Binding an archaeal phosphoribosyltransferase domain with a minibinder

A tryptophan near the start of the chain was the landmark of this site, its broad indole ring offering both a greasy face and a hydrogen bond donor. It belonged to the target, a phosphoribosyltransferase domain-containing protein from an unclassified Candidatus Bathyarchaeota archaeon. Nothing was assayed; every structure and every effect on binding was predicted by a model.

Target sequence: MSIGEKPIGWRQLHRLIGELADGIRASNFKPDIIIGLGRRGWVFARLLSDHLGVSDLITLHASIPIDVGRISLELRNRRILIAFDVEEAADALGDAIQNLRDYGASEIRTATLLLPRSSKIAVDYHHSLGEEVIYPWELHRRRGA

Starting binder, 77 residues: SAKEELKKLFEEVNKKFGEEVDMDPNMSANLILALAFAVGSEEELKENTRSILEDYGVPEEDIESIVEEVISIVKSN

Computed backbone of the complex, before any changes:
């Protein structure tokens, strides 16, 4: 399904998450853990969990420095999917990846729902838009121009 | 569990409004629980729950009772 400049609803959000999960499965990446980076990342992680059949979910705050101390022993030799939102967590993503790698993660891949064309962040799994969208939780921003 | 109670609630919503409302009960339960963690207040959770039901086409006169059940389930667990 294509995403336009208009507000996206909750049904469309679910469909986009399903398509994102399909892309992850098609790449043959089978994460052991999904980490939700930040509040929006947690929503994405929780929704992806069912589609991917991954029950090991962890939330991290999207603030530098990233603190993985609580989960450090769980990271060894794990394949990790980081779910995040560009607006919320782009500044913290690199630190998160480095910390997970330092604690022994065997593979780390990243997913975001929507990657703006202006973004310079490399993301493994994403939808792309040439236009700005309004997420369904941004109810007051769903006004017309 | 809150998840199983929420799934059952959304199954009942689908049954009551059938042809026009087709929520995914498992995904919708997960979404409510994720929002309950992510938002800062019960009022924010109510607002988002209302928005979800509206987007799925639940009739306006039925929305508030469903929202109250969602909140009750979340608070009881």
């Amino acid at each position: 399904m294509s995403i336009g400049e208009k507000p996206i609803g909750w049904r469309q959000l679910h469909r986009l998450i399903g398509e994102l999960a399909d892309g992850i499965r098609a790449s043959n990446f089978k994460p052991d853990i999904i980490i939700g980076l930040g509040r929006r990342g947690w929503v994405f992680a929780r929704l992806l969990s069912d589609h991917l059949g991954v029950s090991d979910l962890i939330t991290l705050h999207a603030s530098i420095p990233i603190d993985v101390g609580r989960i450090s022993l769980e990271l060894r030799n794990r394949r990790i999917l980081i779910a995040f939102d560009v607006e919320e967590a782009a500044d913290a993503l690199g630190d998160a990846i480095q910390n997970l790698r330092d604690y022994g993660a065997s593979e780390i891949r990243t997913a975001t729902l929507l990657l703006p064309r202006s973004s310079k962040i490399a993301v493994d799994y994403h939808h792309s838009l040439g236009e700005e969208v309004i997420y369904p939780w941004e109810l007051h921003r769903r006004r017309g121009a | 569990s809150a998840k199983e109670e929420l799934k059952k609630l959304f199954e009942e919503v689908n049954k009551k409004f059938g042809e026009e409302v087709d929520m995914d009960p498992n995904m919708s339960a997960n979404l409510i629980l994720a929002l309950a963690f992510a938002v800062g207040s019960e009022e924010e959770l109510k607002e988002n729950t209302r928005s979800i039901l509206e987007d799925y086409g639940v009739p306006e006169e039925d929305i508030e009772s469903i929202v109250e059940e969602v909140i009750s389930i979340v608070k009881s667990n």

That tryptophan, Trp10, lay against Leu31 and Leu35 of the binder's second helix and Asn48, Ser51, Ile52 and Asp55 of its third. The second helix also ran across a mostly helical target surface that included His14, Arg39, Trp42, Arg46 and Asp50. Each mutant was made from the working design, the best so far, and compared with it.

L35K/A38R/D55E/Y56F was evaluated for binding, and the prediction was strongly unfavorable. The mutant could not be placed reliably, so its contacts were unknown. Plausibly, lysine was a poor substitute for leucine against the target's Trp10, and arginine was repelled by the target's Arg39, but no single swap could be blamed.

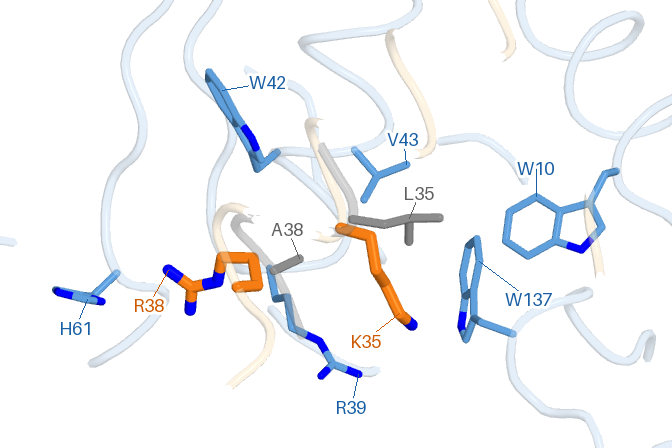
A38R and L35K, with the mutant overlaid on the earlier pose, near target Trp10, Arg39 and Trp42; old side chains are gray, new ones orange and target residues blue. In every panel, a dashed line is a polar contact in that particular model; only those that persist from model to model count as bonds in the text.

With N26Q/L33K, the binder was predicted to bind less strongly. Gln26 lost the hydrogen bond that asparagine had made to the target's Asp50. Lys33 put a positive charge beside the target's Arg46, where leucine had supplied a nonpolar contact. Either change could have explained the setback.

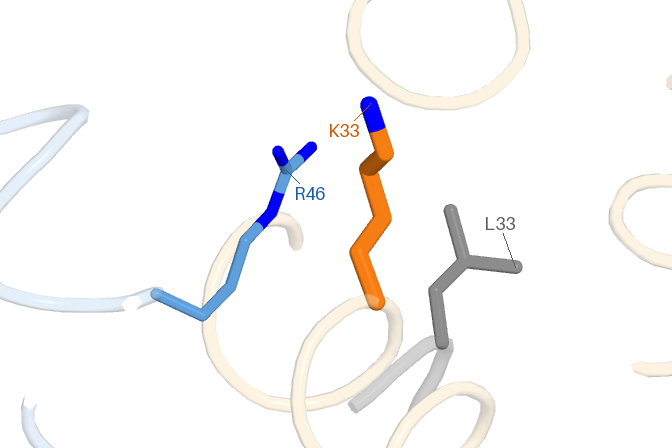
L33K beside target Arg46.

Under F37Y, predicted affinity held steady. Tyrosine kept the ring's contacts with the target's Trp42 and Thr59, and a backbone hydrogen bond to target Arg39 appeared without evident benefit. The starting binder remained the working design.

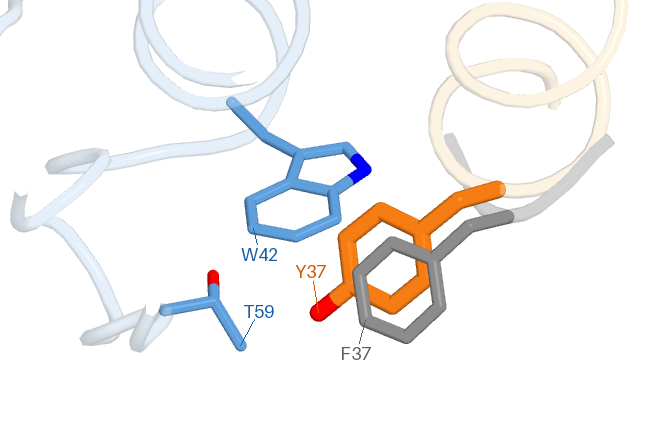
F37Y with target Trp42 and Thr59.

For M23L/M27F, the computed verdict was strongly favorable. Met27, in the second helix, had touched only His14 of the target, whereas Phe27 also reached Ile17 and Leu47. A broad, rigid ring probably filled this largely hydrophobic patch better than a slender chain. Loop position 23 made no lasting target contact before or after, though an indirect contribution remained possible. This became the working design.

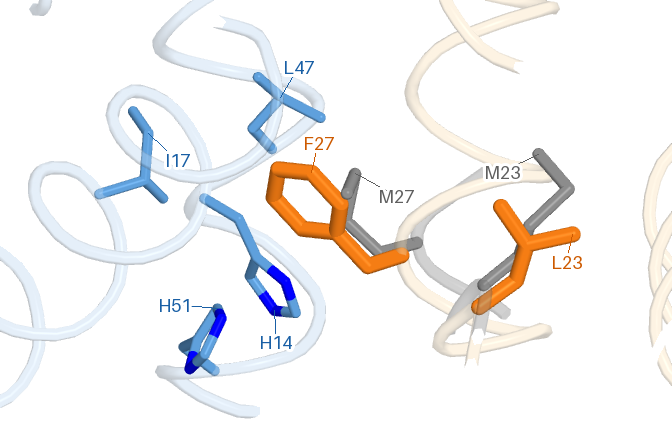
M27F and M23L, with target His14, Ile17 and Leu47.

Edited by N48A, the binder was expected to bind about as strongly. Alanine still touched the target's Trp10 but gave up Trp137 and Leu139, suggesting that those contacts of the asparagine were worth little. The swap was set aside.

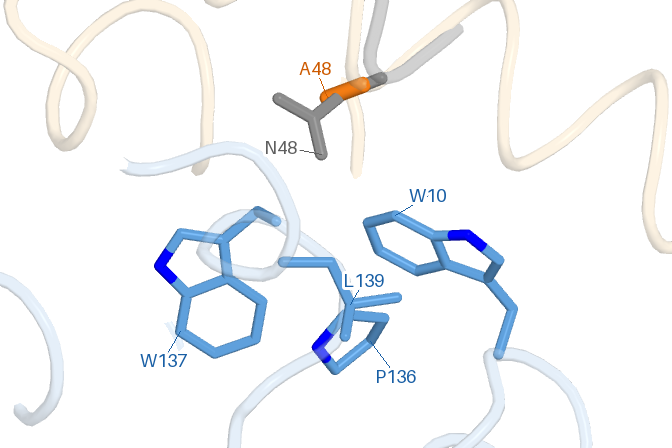
N48A among target Trp10, Trp137 and Leu139.

Under K3S/A38N, modelled affinity stayed level. Ser3, in the first helix, lost the lysine's salt bridge to the target's Asp50, while Asn38 added a hydrogen bond to the backbone of target Arg39. The changes may have cancelled, or neither may have mattered much. Neither was kept.

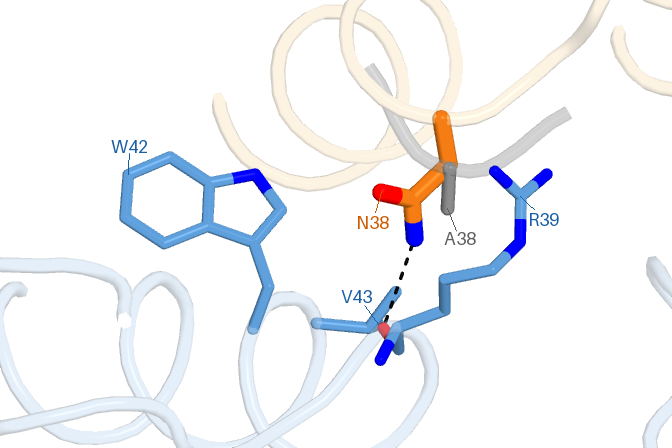
A38N near target Arg39, Trp42 and Val43.

F27T/F37Y/A38F/Y56W drew a strongly unfavorable prediction. Thr27 no longer reached the target's Ile17 and Leu47, and Trp56 only grazed target Arg11, against which tyrosine had rested. Phe38 met the target's Arg39, Val43 and Trp137 but lost alanine's backbone hydrogen bond to Arg39. F37Y had been neutral alone, so suspicion fell on the other swaps.

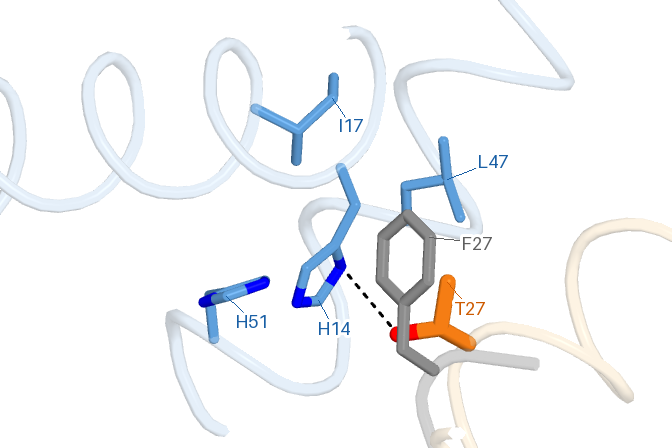
F27T with target His14, Ile17 and Leu47.

With D55E alone, the binder was predicted to bind more strongly. Asp55 had touched the target's Trp10 and hydrogen-bonded to its backbone. Glutamate, one methylene longer, bonded to the backbone of both Trp10 and Arg11 and lay against them and Gly9. Backbone NH groups at the start of a helix welcome a carboxylate, and the extra reach probably served them better. The swap joined the working design, a reminder that a poorly ranked combination can hide a useful change.

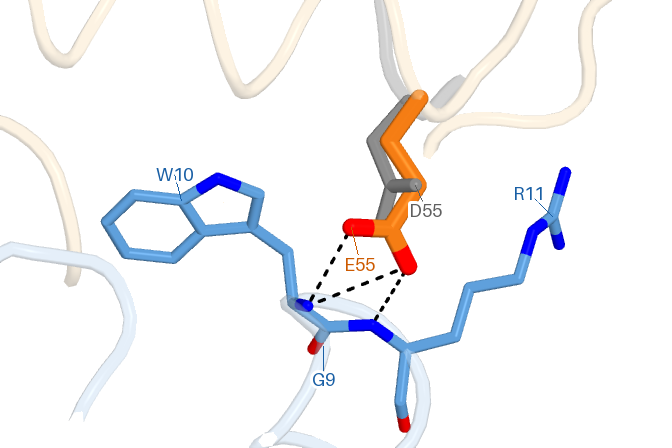
D55E at target Gly9, Trp10 and Arg11.

Under N26R/F37I/N48A/D62H, predicted affinity went up. Asn26 had by now been only brushing the target's Asp50; Arg26 formed a salt bridge with it, while the binder's Lys3 lost its own. Ile37 kept contact with target Trp42, Ala48 retained only target Trp10, and His62, in the fourth helix, stayed clear of the target. The new charge pair was a plausible cause, but was not isolated. All four swaps were carried forward.

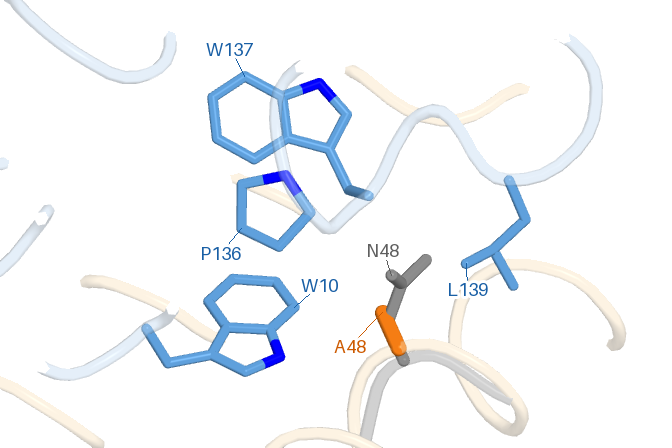
N48A with target Trp10, Trp137 and Leu139.

F27T was evaluated by itself, and the computed call was strongly unfavorable. Threonine gained a hydrogen bond to the target's His14 but abandoned Ile17 and Leu47, and the binder's Asp24 lost its hold on His14. This single swap showed how much depended on position 27: a polar bond apparently could not replace the surface buried by the ring.

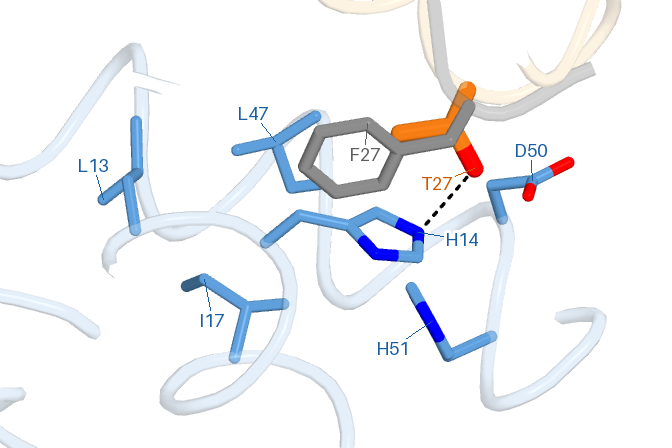
F27T facing target His14, Ile17 and Leu47.

Edited by D22E/F27L/N30D/A48L, the binder was expected to bind far less strongly. Leu27, though hydrophobic, reached only His14 of the target. Asn30 had hydrogen-bonded to both Arg46 and Asp50 of the target; Asp30 gained a salt bridge to the former but sat near the like charge of the latter. Glu22 lost the aspartate's salt bridge to target Arg11, and Leu48 traded target Trp10 for Trp137 and Leu139. Any of these might have contributed.

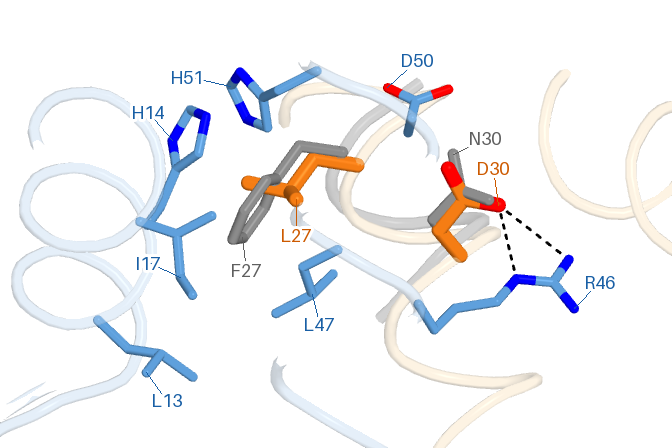
F27L and N30D, with target His14, Ile17, Arg46, Leu47 and Asp50.

Under I52Y, modelled affinity was essentially unchanged. Tyrosine lay against the target's Trp10 as isoleucine had, so the larger ring seemed tolerated but offered no advantage. Ile52 stayed.

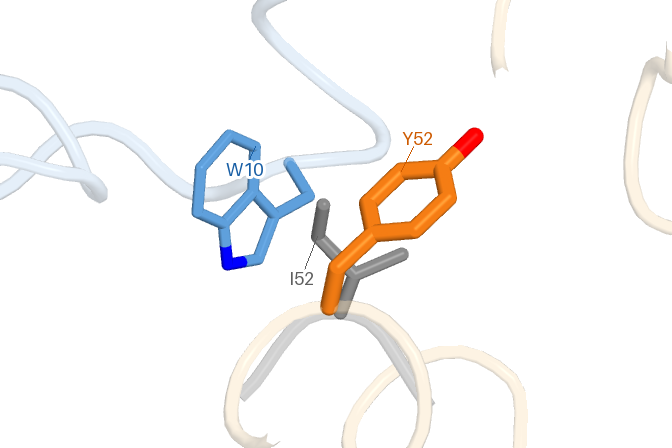
I52Y against target Trp10.

For D24N/A38L, the prediction was strongly unfavorable. Asn24 still touched the target's His14 but no longer hydrogen-bonded to it. Leu38 kept the backbone bond to target Arg39 and added contacts with it and Trp137, yet the binder's Val39 lost Trp137 and its Phe27 lost target Ile17. The added bulk may have nudged the helix out of place, although the lost bond to His14 could also have been responsible.

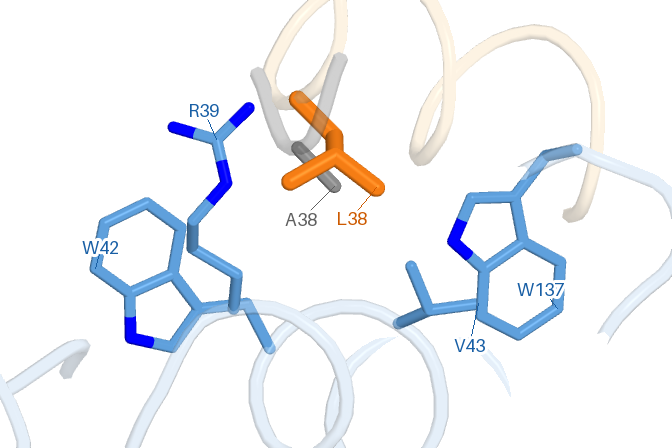
A38L among target Arg39, Val43 and Trp137.

With R26A/A38W, the binder was predicted to bind much more weakly. Ala26 could not form the salt bridge to the target's Asp50, though the binder's Lys3 resumed its own. Trp38 leaned on target Arg39 without the backbone hydrogen bond, and binder Val39 again lost target Trp137. Crowding at position 38 and the missing arginine were both credible causes.

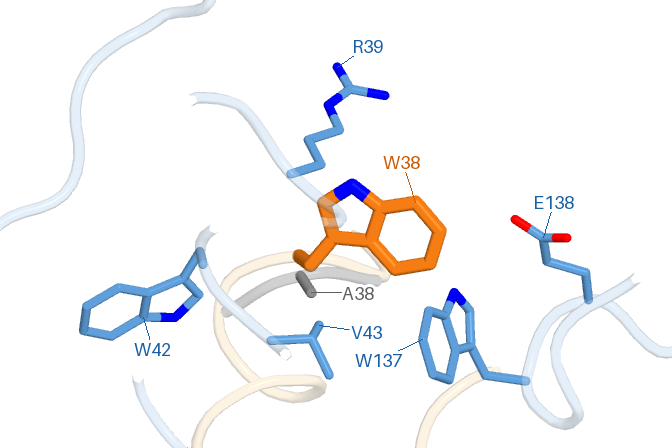
A38W near target Arg39, Trp42 and Trp137.

Under F27Y/L33W/A48M/E55I, computed affinity fell sharply. No dependable bound arrangement emerged, so contacts could not explain the result. On chemical grounds, isoleucine lacked the carboxylate that had engaged the target's backbone, and Tyr27 might have pushed a hydroxyl toward the target's nonpolar Ile17 and Leu47.

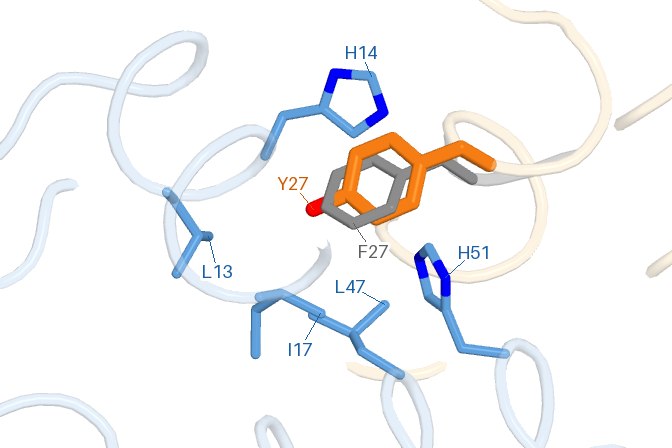
F27Y, with the mutant overlaid on the earlier pose, near target His14, Ile17 and Leu47.

L33Y/S51W was evaluated, and the predicted effect was strongly unfavorable. Here too the model could not settle on a placement. Leu33 had rested on the target's Arg46, and Ser51 had hydrogen-bonded to target Trp10. Large rings may not have fitted these spots, but the two swaps could not be separated.

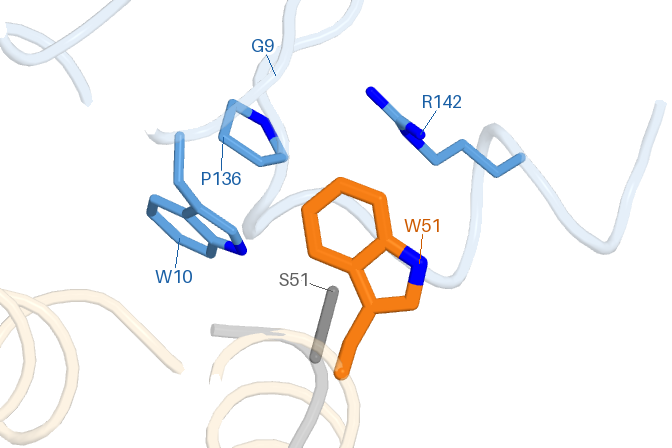
S51W near target Gly9, Trp10, Pro136 and Arg142.

The best design overall therefore carried M23L/N26R/M27F/F37I/N48A/D55E/D62H. It was predicted to bind far better than the starting binder, and its interface was modelled with confidence.

Final sequence: SAKEELKKLFEEVNKKFGEEVDLDPRFSANLILALAIAVGSEEELKEATRSILEEYGVPEEHIESIVEEVISIVKSN

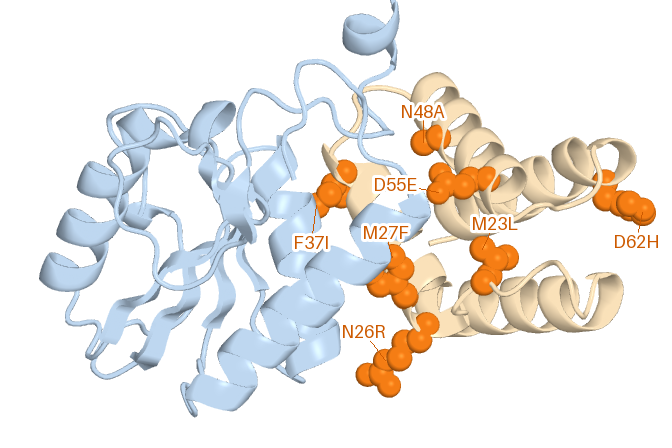
The whole final complex, with the target pale blue, the binder pale orange and side chains that differ from the start as orange spheres.

For this target, the predictions favored above all a phenylalanine at binder position 27, spanning the target's His14, Ile17 and Leu47, and a glutamate at 55, reaching the backbone of target Trp10 and Arg11. These had the support of single swaps. The Trp10 side chain was surrounded by the binder's nonpolar Leu31, Leu35 and Ile52 and its small Ala48 and Ser51. On less direct evidence, the predictions favored matched polar partners: binder Arg26 for target Asp50, neutral Asn30 between target Arg46 and Asp50, and binder Asp22 and Asp24 for target Arg11 and His14. Positions 37, 48 and 52 allowed some variety.

The predictions argued against shrinking position 27. More tentatively, because the swaps came in combinations, they disfavored large side chains at binder positions 33, 38 and 51, and positive charge beside the target's Arg39 or Arg46.